Student: The target is a helix-turn-helix protein from Sphingobacterium, possibly just one domain of it: MEENQSCRCLGQPSESKGCQHHCWFVFLESLKKEILDCKTEIKDLICRKIPDPPVVLVNSKEVCEYAAIAPKTLYRCEKKNMISYHSRTSKGKLYRYEDMVKLKKIYHNLPD

The starting nanobody is: EVQLVESGGGLVQAGGSLRLSCVASGIDIEENLMAWYRQPPGNERDWVATITMFRTEYADSVKGRFTVSRDNAKNTLYLQMNSLEPEDTATYYCWDQQNNIWGQGTLVTVSS

The two are predicted to dock like this:
């Protein structure tokens, strides 16, 4: 519910030029704050926490077989920032499944 | 328009079966990580199943009863639900991780 101000600047600017300009600034700042608050609330509602599925990881061999590339090519793609590994284990690098899919699409569209 | 449209929900007796469909438009889902989620009435959305080109994964609560599959020619994701229990009552959603797109959901009600 709207609150009344002593100068009645909210929604009804005064006829005095000095008071009118001050009331407009106060009104605009209040409106700006309310818009920002609503934006934050809408963002939170839209970004409701939905649990991510378990992460699906693939190894270098699977990436190479899927994308039809050699291990040296995968290394070059990493150096060009076309893909980054998710984690590294004693058995090698692991990549996100979605990054592997993107790599195949990017690599086949790259010029030599 | 890029969209996912679920269908096949309805009312079913406990012990029964349903097959849900998720038809994708404007995107090709063949190689993407696709998932099914469900939202029981008054509760948060929970992960149900994931399918990739390599494998499928299931939540413990549905293992052995639900099967996720896809028909790449129809660009359609399926969830076969068998031995349904009242606890399976929920709105079921499909999700494309690659594009971060959700369907509108289809309601499944399992009566005792």
């Amino acid at each position: 519910m709207e609150e009344n101000q002593s100068c009645r600047c909210l929604g009804q600017p005064s006829e005095s030029k000095g008071c009118q300009h001050h009331c407009w600034f106060v009104f605009l700042e209040s409106l700006k704050k309310e818009i920002l608050d609503c934006k934050t609330e809408i963002k939170d509602l839209i970004c409701r926490k939905i649990p991510d599925p378990p992460v699906v990881l693939v190894n270098s061999k699977e990436v190479c077989e899927y994308a039809a590339i050699a291990p040296k090519t995968l290394y070059r793609c990493e150096k060009k920032n076309m893909i980054s590994y998710h984690s590294r284990t004693s058995k090698g690098k692991l990549y996100r499944y979605e990054d592997m899919v993107k790599l195949k699409k990017i690599y086949h569209n790259l010029p030599d | 328009e890029v969209q996912l449209v679920e269908s096949g929900g309805g009312l079913v007796q406990a012990g029964g079966s349903l097959r849900l469909s998720c038809v994708a438009s404007g995107i090709d889902i063949e190689e993407n990580l696709m998932a099914w989620y469900r939202q029981p009435p008054g509760n948060e959305r929970d992960w149900v199943a994931t399918i990739t080109m390599f494998r499928t994964e299931y939540a413990d609560s549905v293992k052995g009863r639900f099967t996720v599959s896809r028909d790449n020619a129809k660009n359609t994701l399926y969830l076969q639900m068998n031995s349904l229990e009242p606890e399976d009552t929920a709105t079921y959603y499909c999700w494309d991780q690659q594009n971060n797109i959700w369907g509108q959901g289809t309601l499944v009600t399992v009566s005792s």

Tutor: All structures and binding outcomes here are computer predictions, not measurements.

Student: Numbering each chain sequentially, what does p.Leu33Tyr do to the binder?

Tutor: Leu33, in CDR1, rests against the target's Val56 and Tyr97. Predicted binding is reduced, and no reliable pose emerges. A rigid aromatic ring may be too bulky here.

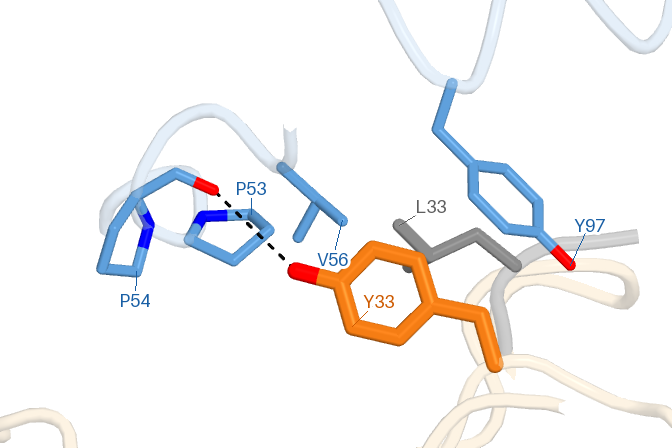
The p.Leu33Tyr site near target Val56 and Tyr97, with the old side chain gray, the new one orange and target residues blue. In every panel, a dashed line is a polar contact in that particular model; the text follows the consensus of the predictions, so the two can differ.

Student: What about p.Leu33Pro + p.Gln98Asn?

Tutor: Leu33 meets target Val56 and Tyr97, while Gln98, in CDR3, lies against target Glu98 and Val101. The pair is predicted to be harmful, leaving the binder's placement uncertain. Proline restricts the backbone and removes its NH group, but this design cannot separate the two changes.

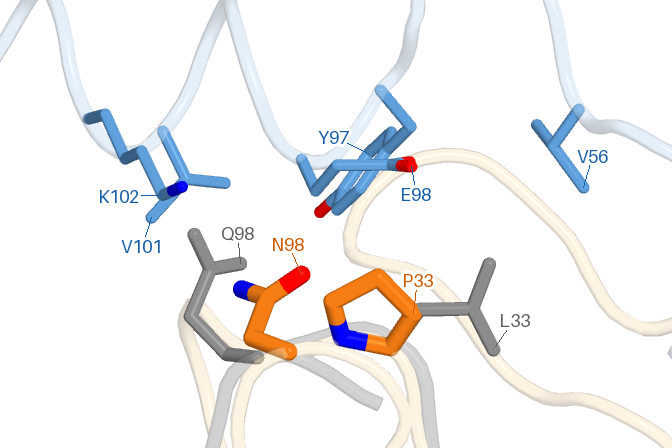
The p.Leu33Pro + p.Gln98Asn variant laid onto the parent's pose, with target Val56, Tyr97, Glu98 and Val101.

Student: And p.Leu33Asp?

Tutor: This trades the leucine touching target Val56 and Tyr97 for a short acid. Predicted binding is reduced, with no dependable pose. Aspartate probably covers that nonpolar patch poorly, and nearby target Glu98 may repel it.

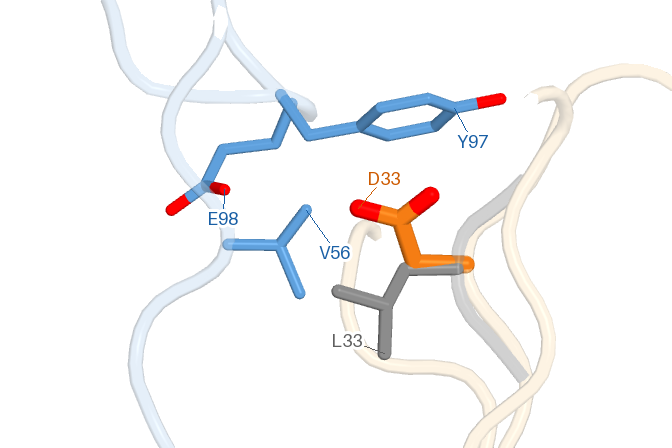
The p.Leu33Asp variant laid onto the parent's pose, with target Val56, Tyr97 and Glu98.

Student: How does p.Thr52Tyr fare?

Tutor: Thr52, in CDR2, also sits against target Val56 and Tyr97. The change is predicted to be harmful, and the complex is no longer modelled with confidence. Perhaps the space that holds threonine cannot take a large ring.

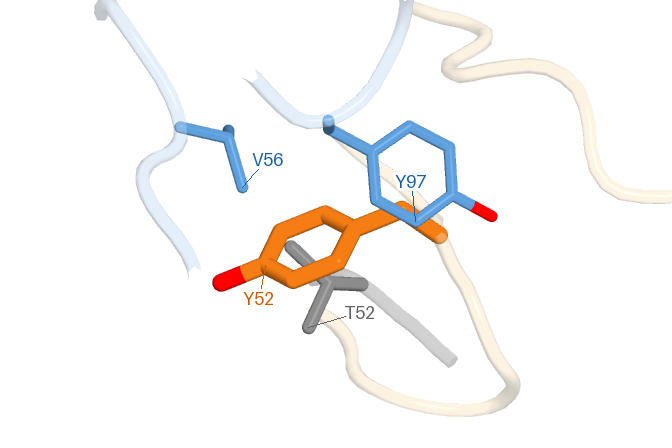
The p.Thr52Tyr site with target Val56 and Tyr97.

Student: What happens with p.Gln98His?

Tutor: The binder's Gln98 contacts target Glu98 and Val101. Predicted binding is essentially unchanged. Histidine keeps only the Val101 contact, suggesting that glutamine's contact with Glu98 adds little. The parent sequence stays.

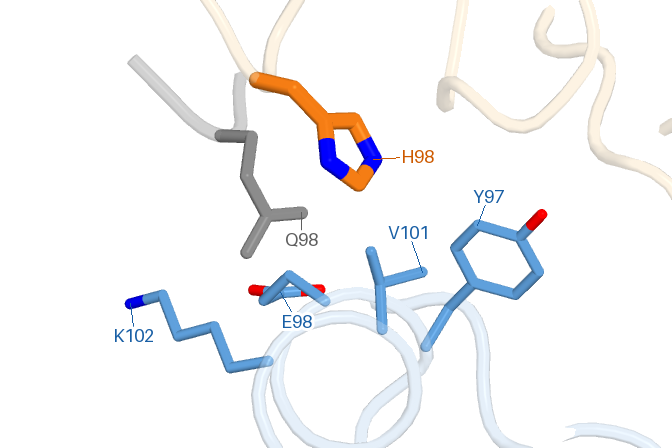
The p.Gln98His site with target Tyr97, Glu98 and Val101.

Student: What does p.Leu33Lys do?

Tutor: It replaces the leucine on target Val56 and Tyr97 with a long, positively charged side chain. This is predicted to be harmless, though no improvement. Lysine keeps both contacts, probably through its flexible carbon chain, and forms a salt bridge with target Glu98. The binder's Glu31 loses its hydrogen bond to target Tyr66, which may offset that gain. Leucine remains.

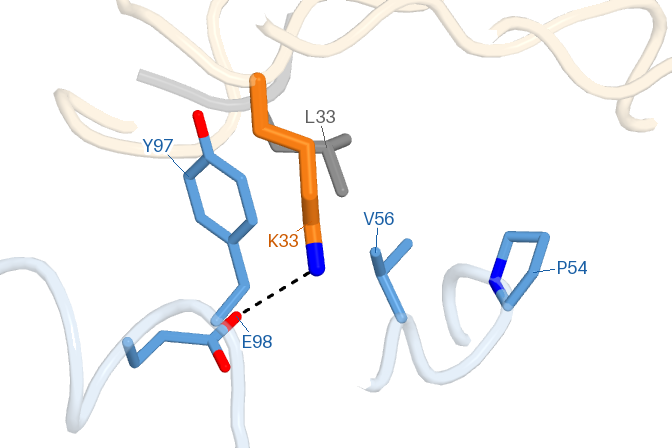
The p.Leu33Lys site with target Val56, Tyr97 and Glu98.

Student: And p.Asn32Gln?

Tutor: Asn32, in CDR1, only grazes target Tyr97. Predicted binding is about the same. Glutamine's contact is equally faint, so the extra length seems to offer nothing. The binder's framework Arg45 also comes away from target Ile50. The change is not kept.

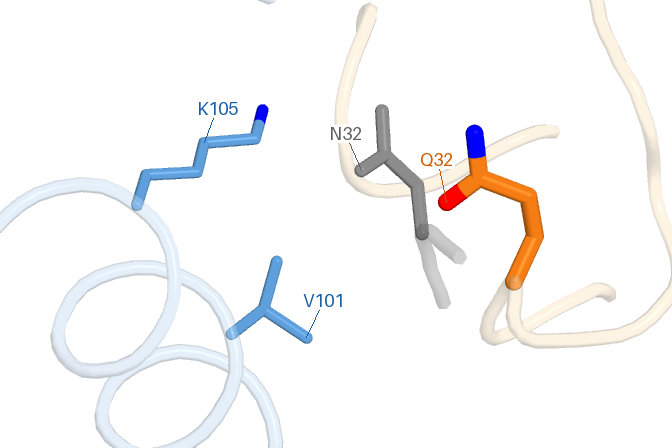
The p.Asn32Gln site with target Val101 and Lys105.

Student: What about p.Asn32Tyr + p.Thr52Trp?

Tutor: Asn32 brushes target Tyr97, and Thr52 rests on both Val56 and Tyr97. Together the changes are predicted to be harmful, and no trustworthy pose results. Crowding at 52 would fit the earlier tyrosine result, but either new ring could be responsible.

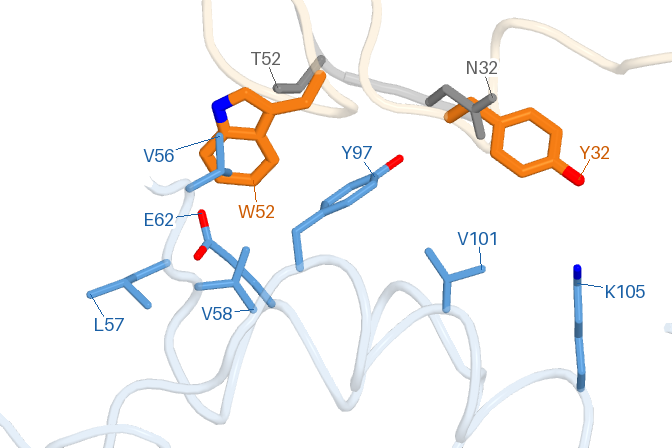
The p.Asn32Tyr + p.Thr52Trp sites with target Val56, Tyr97 and Val101.

Student: What does p.Gln98Asn do alone?

Tutor: It shortens the side chain lying against target Glu98 and Val101 by one carbon. Predicted binding is improved, and this becomes the parent sequence. Asn98 only skims target Tyr66, Tyr97 and Val101, but the binder's Leu33 gains a backbone hydrogen bond to Tyr97. Meanwhile, binder Glu31 leaves Tyr66 and binder Phe54 leaves Tyr97. The shorter amide may let the loops settle differently, though these contacts do not clearly explain the gain. The result also points to proline as the problem in the earlier pair.

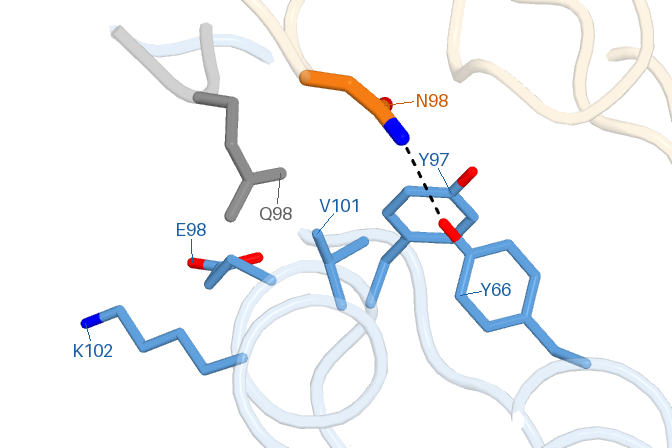
The p.Gln98Asn site with target Tyr66, Tyr97, Glu98 and Val101.

Student: How does p.Arg55Ala compare with that parent?

Tutor: Arg55, in CDR2, forms a salt bridge with target Glu62 and a hydrogen bond to the backbone of target Leu57. The change is predicted to be harmful. Alanine makes no lasting contact, and binder Leu33 loses its hydrogen bond to target Tyr97. Binder Glu31 returns to target Tyr66, but that apparently cannot make up for arginine's interactions.

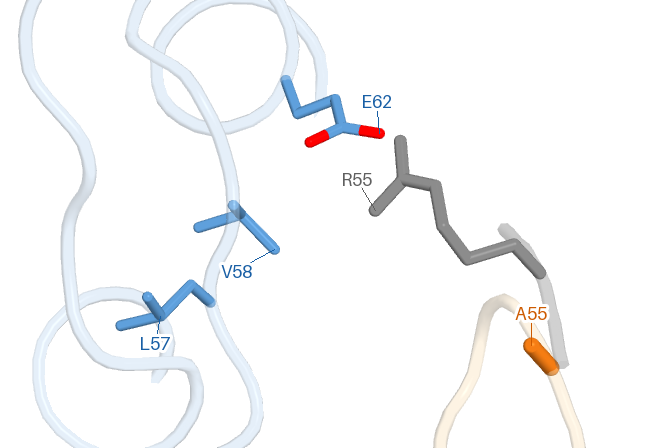
The p.Arg55Ala site with target Leu57, Val58 and Glu62.

Student: And p.Arg55Asn?

Tutor: Here a neutral amide replaces the arginine linking target Glu62 and Leu57. Predicted binding is sharply reduced, with no credible pose. Like alanine, asparagine lacks the reach and charge this site seems to need. The contacts do not show why it fares worse than alanine.

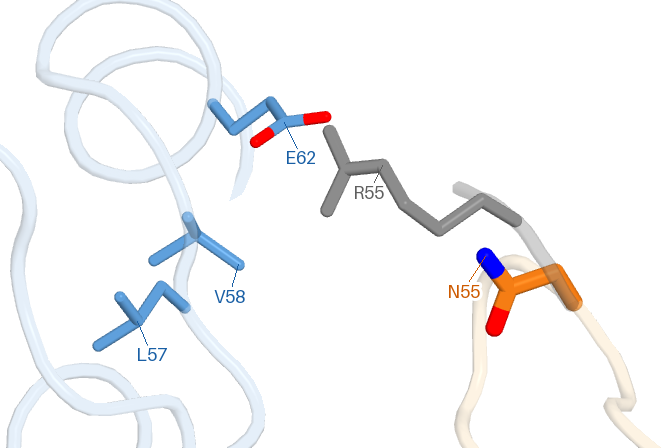
The p.Arg55Asn site with target Leu57, Val58 and Glu62.

Student: What about p.Asn32His + p.Thr52Pro?

Tutor: In the current parent, Asn32 barely reaches target Tyr97, while Thr52 leans on it. The combination is predicted to be very harmful, and the binding arrangement becomes uncertain. Proline might distort CDR2, although histidine's share cannot be separated.

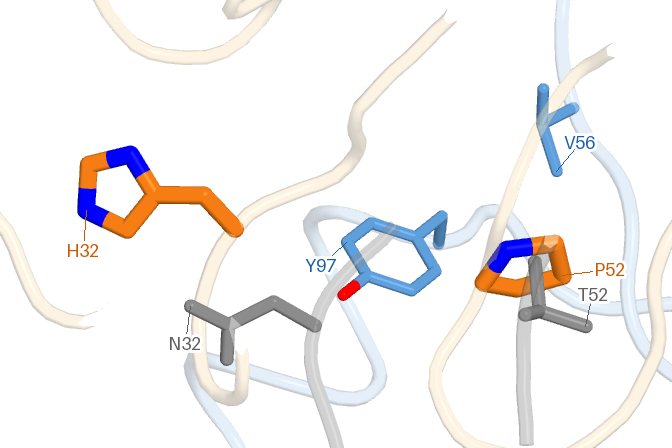
The p.Asn32His + p.Thr52Pro sites with target Val56 and Tyr97.

Student: What happens with p.Phe54Asn?

Tutor: Phe54, in CDR2, nestles among target Val58, Glu62, Tyr66 and Met100. Predicted binding is greatly reduced, and the binder has no clear placement. A small polar side chain probably leaves this largely hydrophobic pocket unfilled.

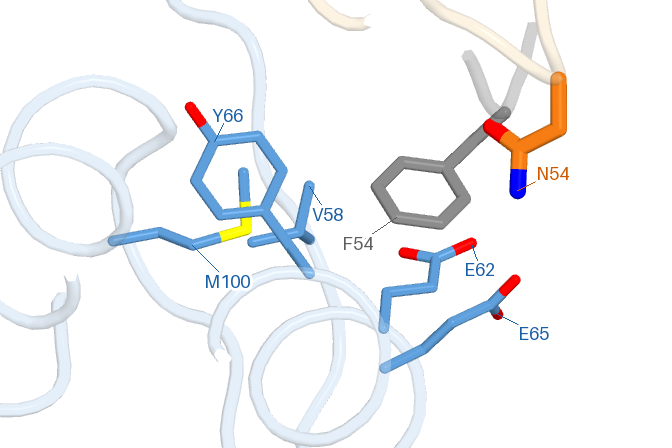
The p.Phe54Asn variant laid onto the parent's pose, with target Val58, Glu62, Tyr66 and Met100.

Student: And p.Trp95Gln?

Tutor: Trp95, in CDR3, lies against Pro53 in a target loop. The change is predicted to be harmful. Gln95 holds no steady contact, and binder Leu33 loses its hydrogen bond to target Tyr97. The binder's Gln97 moves against Pro53, but is probably a poor substitute, since proline rings pair well with broad aromatic faces.

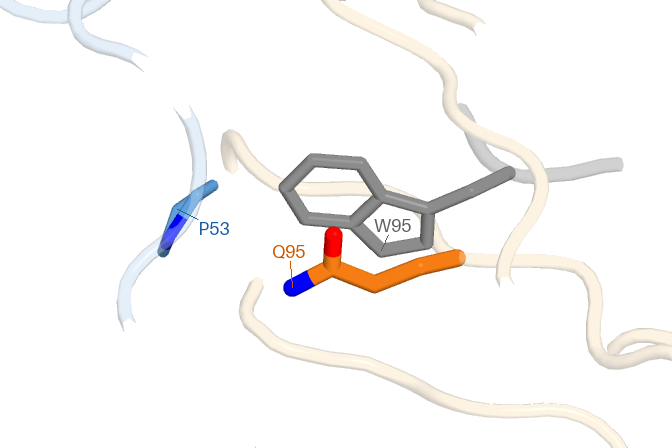
The p.Trp95Gln site with target Pro53.

Student: What does p.Phe54Trp do?

Tutor: It enlarges the ring sitting among target Val58, Glu62, Tyr66 and Met100. This is predicted to be helpful, and the parent sequence now carries it alongside Asn98. Tryptophan keeps all those contacts and adds a hydrogen bond to target Glu65. Binder Asn98 also gains packing and a hydrogen bond with target Tyr97, while binder Met53 leaves target Tyr66 and binder Tyr37 leaves target Ile50. The indole likely suits this pocket because it combines a wide nonpolar surface with an NH for the acidic rim.

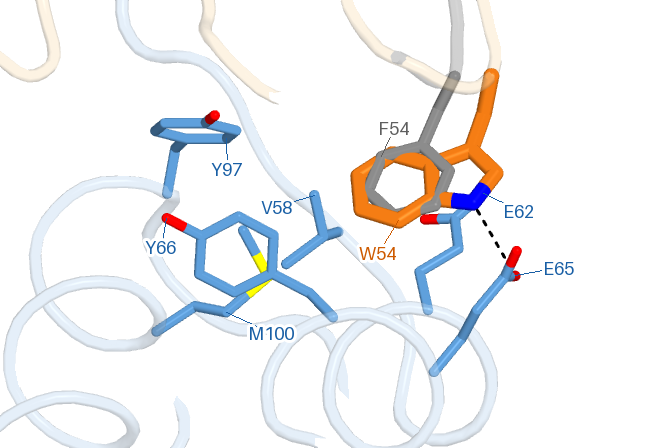
The p.Phe54Trp site with target Val58, Glu62, Glu65, Tyr66 and Met100.

Student: How about p.Thr52Ile + p.Glu57Met?

Tutor: In this parent, Thr52 only lightly touches target Val56 and Tyr97, and the binder's Glu57, also in CDR2, has no stable contact. Predicted binding is improved, and both changes join the parent sequence. Ile52 presses against Val56 and Tyr97, and Met57 also reaches Val56. Isoleucine is branched like threonine, so it may add hydrophobic contact without a ring's bulk, while methionine replaces a charge beside a nonpolar patch. Neither can take the credit alone.

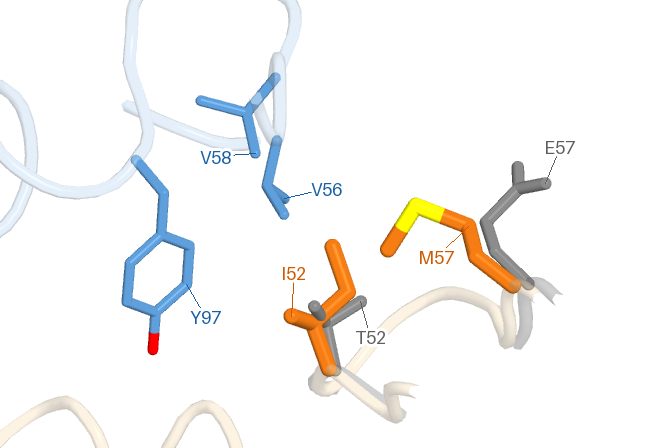
The p.Thr52Ile + p.Glu57Met sites with target Val56, Val58 and Tyr97.

Student: And p.Asn98Gln?

Tutor: That restores the starting residue where Asn98 now hydrogen-bonds to target Tyr66 and Tyr97 and rests against Tyr97. Predicted binding is strongly reduced. Glutamine returns to target Glu98 and Val101, giving up both tyrosine bonds. Binder Leu33 loses its backbone bond to Tyr97, and binder Trp54 loses its hold on target Glu65, although binder Glu31 regains a bond to Tyr66. One extra carbon apparently puts the amide out of position for this network, so asparagine stays.

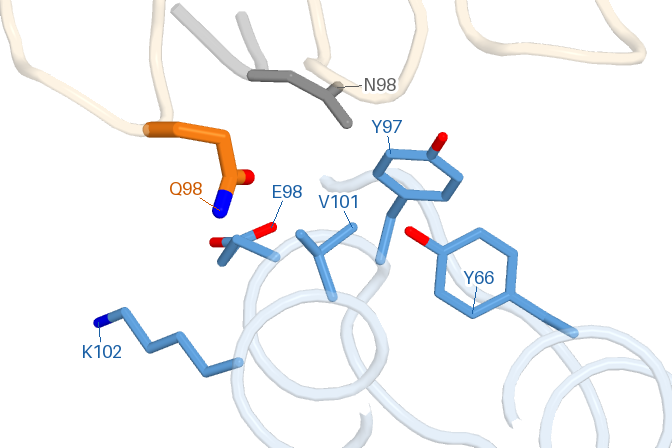
The p.Asn98Gln site with target Tyr66, Tyr97, Glu98 and Val101.

Student: Which design is best overall?

Tutor: The one carrying p.Thr52Ile + p.Phe54Trp + p.Glu57Met + p.Gln98Asn. Its predicted binding is much improved over the start, and its interface is modelled with confidence.

Its sequence is: EVQLVESGGGLVQAGGSLRLSCVASGIDIEENLMAWYRQPPGNERDWVATIIMWRTMYADSVKGRFTVSRDNAKNTLYLQMNSLEPEDTATYYCWDQNNNIWGQGTLVTVSS

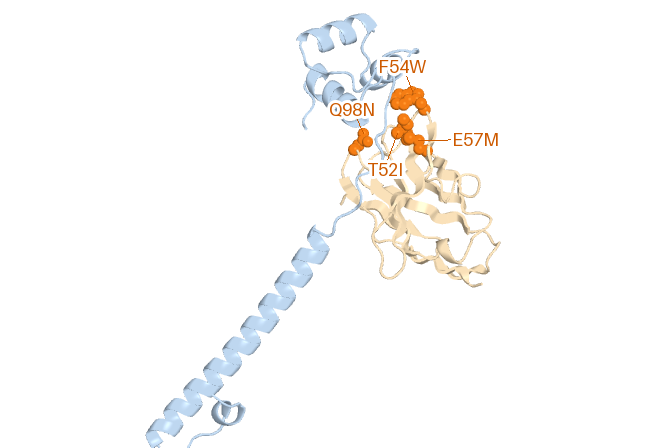
The final complex, with the target pale blue, the binder pale orange and side chains that differ from the start as orange spheres.

Student: So what does this target want from a binder?

Tutor: The predictions favor a large aromatic at binder position 54, best tryptophan, filling the pocket of target Val58, Tyr66 and Met100 and bonding to Glu65. Beside it they favor arginine at 55, reaching target Glu62 and the Leu57 backbone. Target Val56 and Tyr97 are best covered by nonaromatic, hydrophobic side chains: leucine at 33, where lysine is tolerated, and isoleucine at 52 together with methionine at 57.

They also favor asparagine at 98, bonding to target Tyr66 and Tyr97, and tryptophan at 95 against target Pro53. In the final model, binder Glu31 pairs with target Lys104, binder Gln97 bonds to target Glu98, and framework Trp47 and Trp102 meet target Pro54 and Ile50, though none of these binder positions is varied.

The predictions argue against tyrosine at 33 or 52, aspartate at 33, small replacements at 54 or 55, and glutamine at 95 or 98. Proline at 33 or 52 and tryptophan at 52 also look unfavorable, but appear only alongside other changes.